# Mutating a nanobody against ribosomal protein uL10

A loop methionine offered its flexible, hydrophobic side chain at this site on bacterial uL10, a protein of the large ribosomal subunit. The binder was a 117-residue nanobody.

Target sequence: MDRAQKEKVVEELGQIFESSGVVVVAHYAGITVAQMQDLRAQMREVGGSVRVAKNRLAKIALAGKPSEKMGDLLTGMTVMAYSEDPVAAAKVADAYAKKNDKFVILGGAMGDTILDPAGVKTVAAMPSREELIAQIVSCIGAPASNIAGAIGAPASNIAGILSTLEEREAA

Starting nanobody: QLQLVESGGGLVQAGGSLRLSCTASGSTDAMGWFRQGPGKEREFVASINTDDGYTYYVDSVKGRFTISRDNAKNTLYLQMNSLKSEDTAVYYCAALTELDEGMFAHWGKGTRVTVSS

Predicted structure:
Amino acid sequence: MDRAQKEKVVEELGQIFESSGVVVVAHYAGITVAQMQDLRAQMREVGGSVRVAKNRLAKIALAGKPSEKMGDLLTGMTVMAYSEDPVAAAKVADAYAKKNDKFVILGGAMGDTILDPAGVKTVAAMPSREELIAQIVSCIGAPASNIAGAIGAPASNIAGILSTLEEREAA
Amino acid sequence: QLQLVESGGGLVQAGGSLRLSCTASGSTDAMGWFRQGPGKEREFVASINTDDGYTYYVDSVKGRFTISRDNAKNTLYLQMNSLKSEDTAVYYCAALTELDEGMFAHWGKGTRVTVSS
């Protein structure tokens, strides 16, 4: 890989680290191509992605960012699973690690908060934005026309509630 | 095209030792050993990163096997100690390059290790 290609990878990783609500780091040695493709497909279903990059380039991309200390997790054959949703990638990664012992979660980052493996499991247990919206819609789909007034609340109020909860937990 | 050539397999008594070698014809980002026992799927054994030398082992071989690499000779080694009958398998050298997106895509022909009880 020449210098121009390395600089492009560093820039791409930097954009990932800036835009992601959560990044999960795991060892994946021993996972087959088919298994990795399955993980990538499950991650895409929730709006997340999976990226394998040289650890040195990822550490360069992390320099000066809130999640910079996540670079300490980048040893060996590591893969990053990430999503803009602050919990979605963690949910998929945790579920996958339970099914495949070759996928070992090392930790992750949410902004400037560095997660250990237990922290990633805790984040994975939180409801995602889509799950919270689905729970609200399911309650609204239960009977009774008197719920129609509450349903009139704009979708932005629901999004505001989710953002507020995430901010309080990140603090 | 990256070529991997294994050697060092053979017959050994339980509790004995063997050292496997694998020479790569070109640059790698990581190398590793896989094995396939009779009637089983190929399974991961150990890996080593070219850049930082980080080693990783499957639990069943930790403390008994040591993976190492001689960068000058472009040669991967697997020192296997305290061998057990369940270690009987064809051992494959594997490698990945920067073009392989982090997945082992280059394989040797394998070297047979037989551990007699």
């Amino acid at each position: 890989m020449d210098r121009a290609q390395k600089e492009k990878v560093v820039e791409e990783l930097g954009q990932i680290f800036e835009s992601s609500g959560v990044v999960v780091v795991a060892h994946y040695a021993g996972i087959t191509v088919a298994q990795m493709q399955d993980l990538r497909a499950q991650m895409r279903e929730v709006g997340g992605s999976v990226r394998v990059a040289k650890n040195r380039l990822a550490k360069i991309a992390l320099a000066g960012k809130p999640s910079e200390k996540m670079g300490d997790l980048l040893t060996g054959m590591t893969v990053m699973a990430y999503s803009e949703d602050p919990v979605a990638a963690a949910k998929v990664a945790d579920a996958y690690a339970k099914k495949n012992d070759k996928f070992v979660i090392l930790g992750g980052a949410m902004g400037d908060t560095i997660l250990d493996p237990a922290g990633v499991k805790t984040v994975a247990a939180m409801p995602s934005r889509e799950e919270l919206i689905a729970q609200i819609v399911s309650c609204i789909g239960a009977p009774a026309s008197n719920i129609a007034g509450a349903i009139g609340a704009p979708a932005s109020n629901i999004a505001g509630i989710l953002s507020t909860l995430e901010e309080r937990e990140a603090a | 095209q990256l070529q991997l050539v294994e050697s060092g397999g053979g017959l050994v008594q339980a509790g004995g030792s063997l050292r496997l070698s694998c020479t790569a014809s070109g640059s790698t980002d990581a190398m590793g050993w896989f094995r396939q026992g009779p009637g089983k799927e190929r399974e991961f054994v150990a890996s080593i990163n070219t850049d930082d030398g980080y080693t990783y082992y499957v639990d069943s071989v930790k403390g008994r096997f040591t993976i190492s690499r001689d960068n000058a000779k472009n040669t991967l080694y697997l020192q296997m100690n305290s061998l057990k009958s369940e270690d009987t398998a064809v051992y494959y050298c594997a490698a990945l390059t920067e073009l392989d997106e982090g997945m082992f895509a280059h394989w040797g022909k394998g070297t047979r290790v037989t551990v007699s009880s």

All structures and outcomes were computed, not measured, with each effect coming from a comparison of predicted interfaces. Numbering runs sequentially along each chain and follows no antibody scheme. Every mutation was in the nanobody, and the starting design served as the first lead.

## Round 1: tryptophan in place of Glu101

Glu101 only grazed the target's Val52. Tryptophan was evaluated here, and it badly hurt predicted binding. No reliable pose emerged. So faint a contact did not explain the loss, although the bulky indole may have been hard to accommodate.

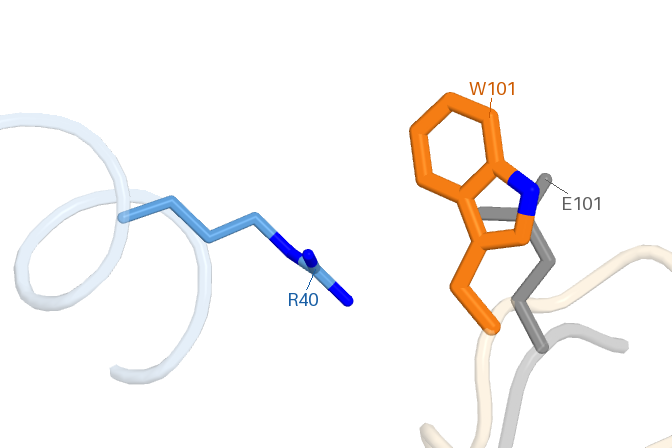
Tryptophan in place of Glu101 near target Arg40, with the old side chain gray, the new one orange and the target blue. The close-ups each come from a single predicted structure, whose polar contacts are dashed; the text follows the consensus of the predictions, so the two can differ.

## Round 2: leucine in place of Phe104

Phe104 rested against that loop methionine, the target's Met77. In sum, leucine was a large predicted setback. The nanobody could not be placed with confidence, suggesting that the methionine needed the broad aromatic face.

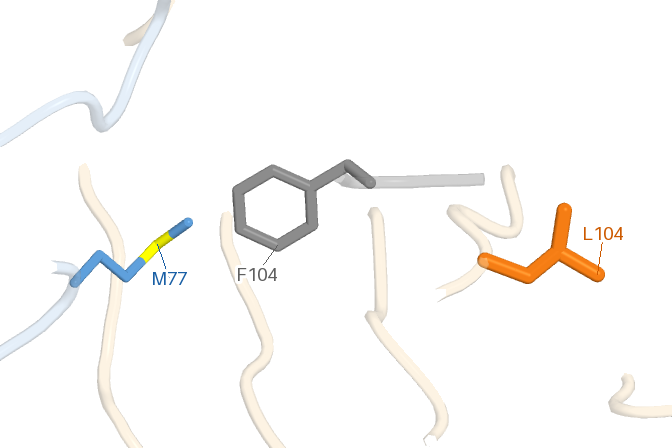
Leucine in place of Phe104, overlaid on the earlier pose beside target Met77.

## Round 3: proline in place of Ala30

Ala30 made glancing contact with target Met77. When modeled, proline appeared to impair binding. The pose became uncertain, perhaps because proline restricted the backbone and removed an amide hydrogen.

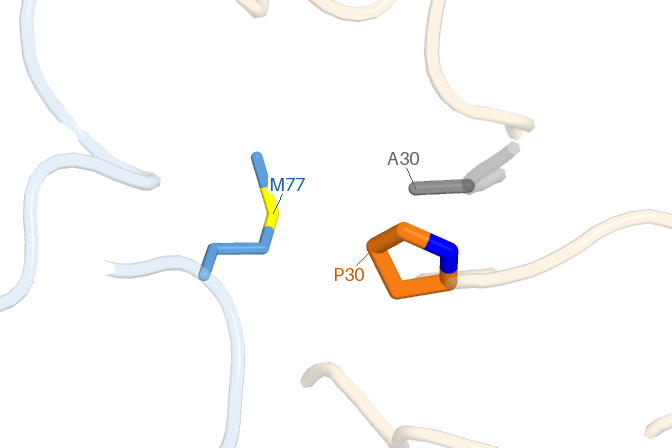
Proline in place of Ala30, with target Met77.

## Round 4: phenylalanine in place of Met103

Met103 lay against the target's Tyr28, Thr32, Val33 and Met36. On evaluation, phenylalanine neither helped nor hurt predicted binding, so methionine stayed. The ring kept all those contacts except Thr32, and this largely nonpolar patch apparently accepted either hydrophobic shape.

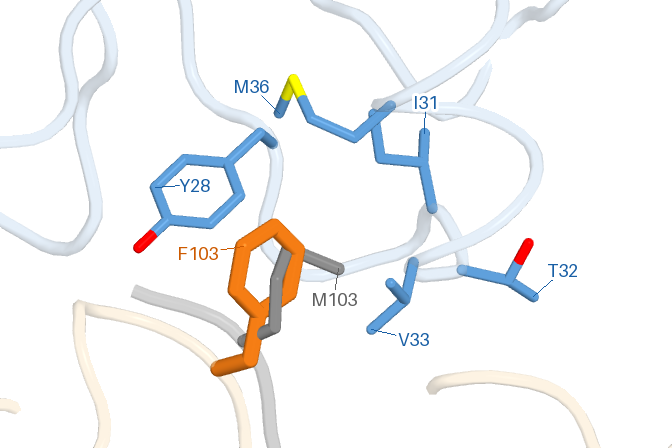
Phenylalanine in place of Met103, among target Tyr28, Ile31, Thr32, Val33 and Met36.

## Round 5: leucine in place of Asn49

Asn49 touched target Gly76 and hydrogen-bonded to its backbone. The prediction for leucine amounted to a severe setback. No convincing pose remained. Leucine is close to asparagine in size, so the missing polar group was the likely cause.

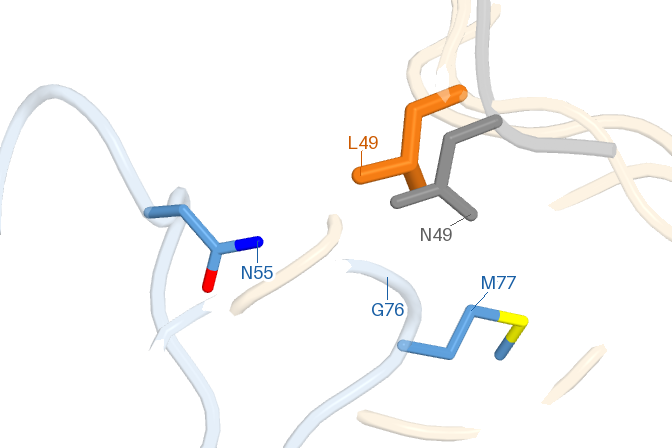
Leucine in place of Asn49, with target Asn55, Gly76 and Met77.

## Round 6: methionine in place of Tyr56, leucine in place of Gly102, serine in place of Met103

Tyr56 contacted target Ala29, the Gly102 backbone hydrogen-bonded to target Tyr28, and Met103 covered the nonpolar patch. Modeled together, the three mutations appeared to impair binding greatly. The complex had no dependable pose. Lost packing or crowding at the former glycine was plausible, but no single mutation could be blamed.

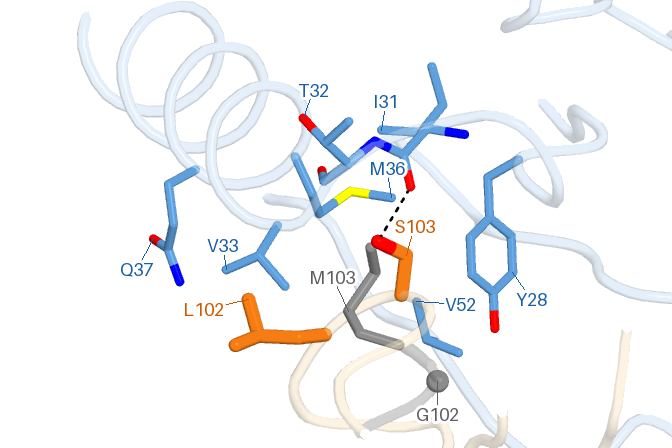
Serine in place of Met103 and leucine in place of Gly102, with target residues including Tyr28, Thr32, Val33 and Met36.

## Round 7: tyrosine in place of Asn49

In the current lead, still the starting design, Asn49 held its hydrogen bond to target Gly76. Tyrosine was evaluated and greatly helped predicted binding, so it was carried forward.

Tyr49 hydrogen-bonded to the backbone of target Asn55 and packed against Asn55, Gly76 and Met77. Elsewhere, the nanobody's Asp51 gained a salt bridge to target Arg56. Tyrosine probably suited this spot because it combined a broad packing surface with the polar tip that leucine lacked.

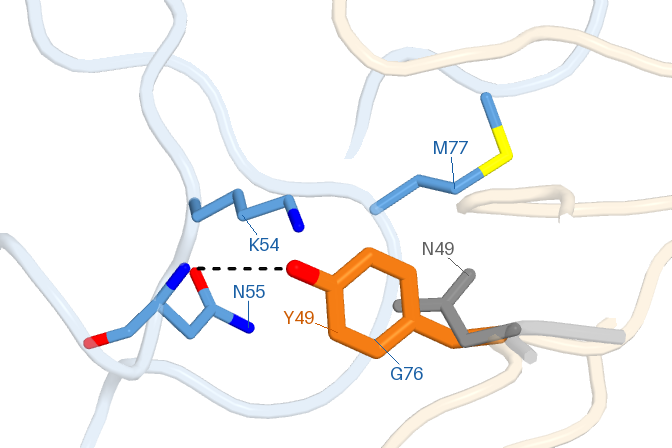
Tyrosine in place of Asn49, with target Lys54, Asn55, Gly76 and Met77.

## Round 8: aspartate in place of Glu98

Glu98 leaned on target Met1, hydrogen-bonded to its backbone and formed a salt bridge with target Lys54. The computed verdict on aspartate was a major setback. The pose was no longer trustworthy. With the charge unchanged, the shorter reach may have mattered in this version of the loop.

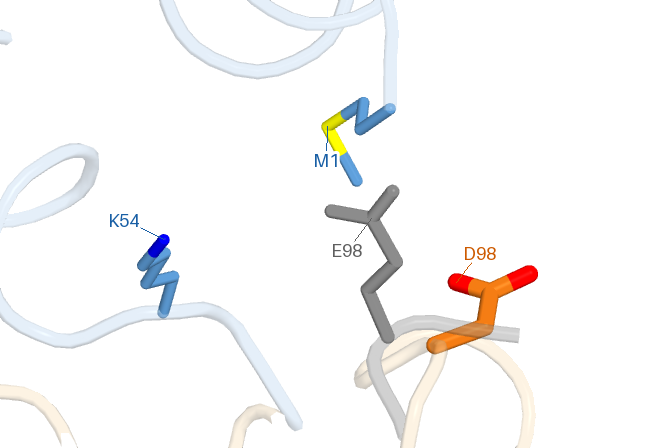
Aspartate in place of Glu98, with target Met1 and Lys54.

## Round 9: phenylalanine in place of Tyr54

Tyr54 sat against the target's His27, Thr75 and Gly76. In the model, phenylalanine appeared to weaken binding sharply. Yet the ring still touched all three residues. The hydroxyl seemed to matter, though the contacts did not reveal why.

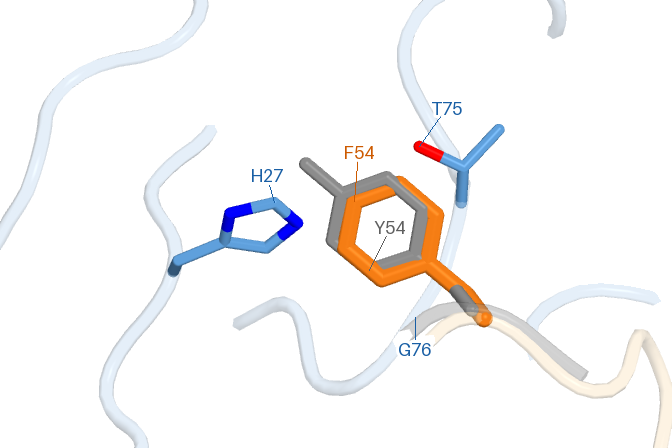
Phenylalanine in place of Tyr54, with target His27, Thr75 and Gly76.

## Round 10: isoleucine in place of Leu96

Leu96 scarcely reached target Met77. Once evaluated, isoleucine helped predicted binding and joined Tyr49 in the current lead.

Ile96 packed against Met77, and the nanobody's Tyr56 recovered the contact with target Ala29 that it had made at the start. Branching closer to the backbone probably presented the same hydrophobic bulk at a better angle.

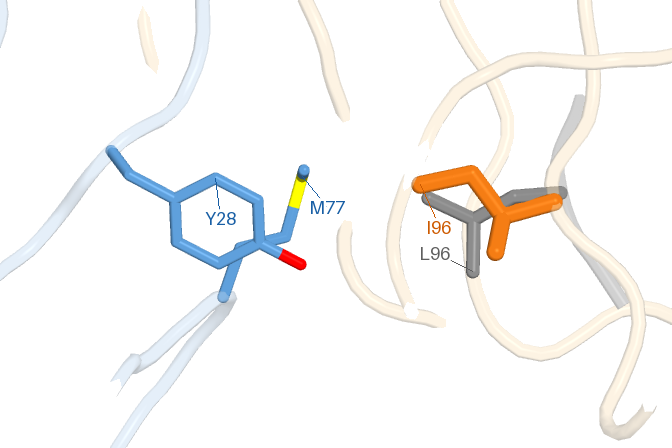
Isoleucine in place of Leu96, with target Tyr28 and Met77.

## Round 11: aspartate in place of Glu98, alongside Ile96

In the current lead, Glu98 kept its packing and hydrogen bond with target Met1 but lacked the salt bridge. Aspartate came out as a large predicted setback again. No secure pose was found, so isoleucine evidently had not prepared the loop for a shorter acid.

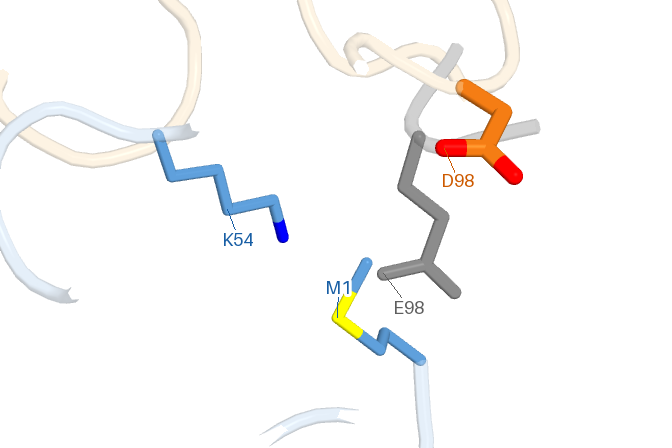
Aspartate in place of Glu98, beside target Met1 and Lys54.

## Round 12: glutamate in place of Ile96

Ile96 was in contact with target Met77. Glutamate was modeled and appeared to impair binding.

Glu96 instead touched target Tyr28 and hydrogen-bonded to it. Meanwhile, the nanobody's Gly102 lost its hydrogen bond to that tyrosine, Met103 lost its packing there, and Phe44 parted from target Ala29. The new bond seemed a poor trade for the contacts it displaced.

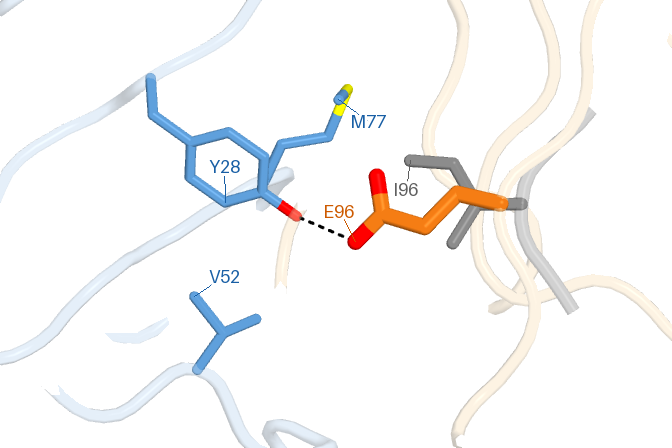
Glutamate in place of Ile96, with target Tyr28, Val52 and Met77.

## Round 13: glutamine in place of Asp29, arginine in place of Asp52, leucine in place of Phe104

Asp29 formed a salt bridge with target Lys54, Asp52 hydrogen-bonded to the backbone of target Gly76, and Phe104 met target Met77. Taken together, the mutations were a heavy predicted setback. They left no credible pose. Leucine had already been damaging alone and might have sufficed, so the effects of the two charge changes stayed unresolved.

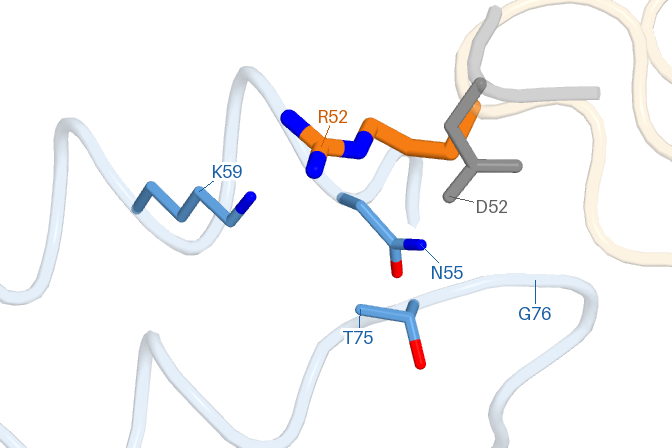
Arginine in place of Asp52, overlaid on the earlier pose with target Asn55, Lys59, Thr75 and Gly76.

## Round 14: arginine in place of Tyr49

Tyr49 spanned the target's Asn55, Gly76 and Met77, bonding to the Asn55 backbone. Evaluation showed that arginine severely hurt predicted binding. The nanobody's placement became doubtful. Arginine can donate hydrogen bonds, but it lacks the ring, and its charge was probably unwelcome near target Lys54 and Arg56.

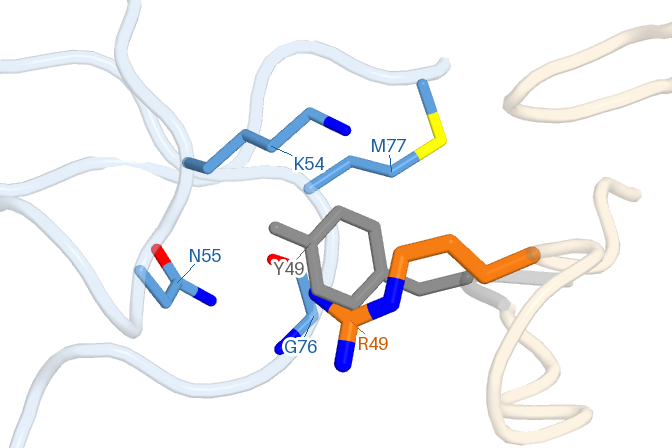
Arginine in place of Tyr49, with target Lys54, Asn55, Gly76 and Met77.

## Round 15: histidine in place of Asp52

Asp52 made a hydrogen bond to the backbone of target Gly76. As modeled, histidine appeared to impair binding greatly. No reliable pose resulted, perhaps because a larger, mostly neutral ring could not stand in for a compact carboxylate.

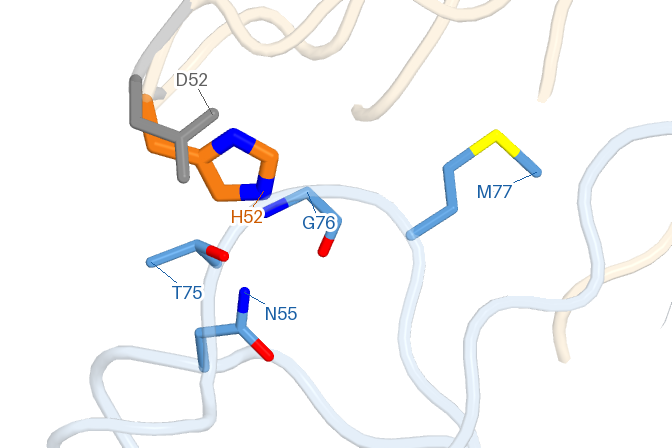
Histidine in place of Asp52, overlaid on the earlier pose with target Asn55, Thr75, Gly76 and Met77.

## Round 16: tryptophan in place of Thr50, aspartate in place of Glu98, glutamate in place of Leu99

Neither Thr50 nor Leu99 touched the target consistently, while Glu98 packed against target Met1 and bonded to its backbone. Evaluated as a set, the mutations helped predicted binding, and all three were kept.

Asp98 preserved both Met1 contacts and added a salt bridge to target Lys54. Trp50 and Glu99 made no lasting target contact. Since aspartate alone had fared badly twice, one or both companions may have repositioned the loop, but no individual mutation could take the credit.

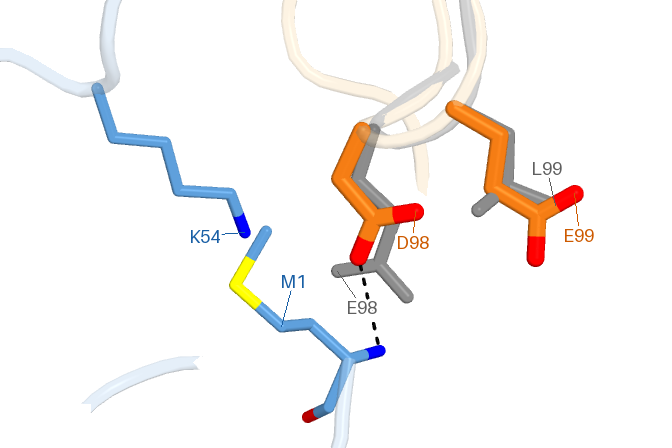
Aspartate in place of Glu98 and glutamate in place of Leu99, with target Met1 and Lys54.

## The resulting nanobody

The best design came from round 16 and carried Tyr49, Trp50, Ile96, Asp98 and Glu99. It was predicted to bind far better than the starting nanobody, through a confidently modeled interface.

Final sequence: QLQLVESGGGLVQAGGSLRLSCTASGSTDAMGWFRQGPGKEREFVASIYWDDGYTYYVDSVKGRFTISRDNAKNTLYLQMNSLKSEDTAVYYCAAITDEDEGMFAHWGKGTRVTVSS

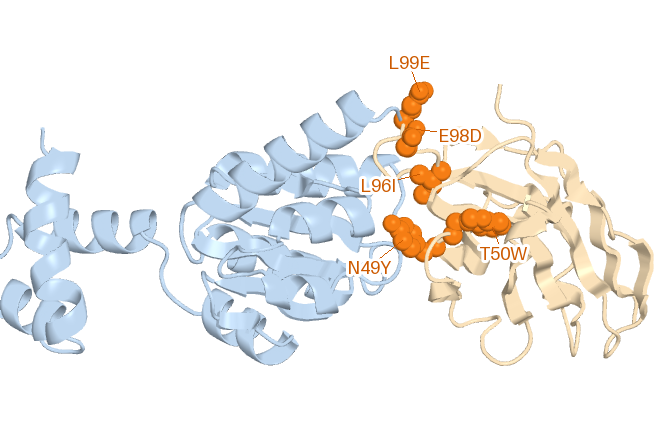
The final complex, with the target pale blue, the nanobody pale orange and side chains that differ from the start as orange spheres.

## What this target wanted from a binder

The predictions favored hydrophobic packing around target Met77, supplied in the final model by the nanobody's Phe104, Tyr49 and small Ala30. Isoleucine was the best residue tried at 96, although its own Met77 contact was not evident in that model. Along the target's Gly76 loop, they favored Tyr49 for packing and hydrogen bonding, Asp52 for a bond to the backbone, and Tyr54 with its hydroxyl intact.

The target's patch of Tyr28, Val33 and Met36 accepted methionine or phenylalanine at nanobody position 103. Nearby, Gly102 supplied a backbone hydrogen bond, and Phe44 and Tyr56 covered target Ala29. Acids met the basic residues, with Asp29 and Asp98 pairing with target Lys54 and Asp51 with target Arg56. One possible repulsion, between nanobody Asp59 and target Asp101, went untested.

The predictions argued against leucine or arginine at nanobody position 49, histidine at 52, phenylalanine at 54, proline at 30, glutamate at 96, tryptophan at 101 and leucine at 104. They favored aspartate over glutamate at 98 only when it arrived together with Trp50 and Glu99.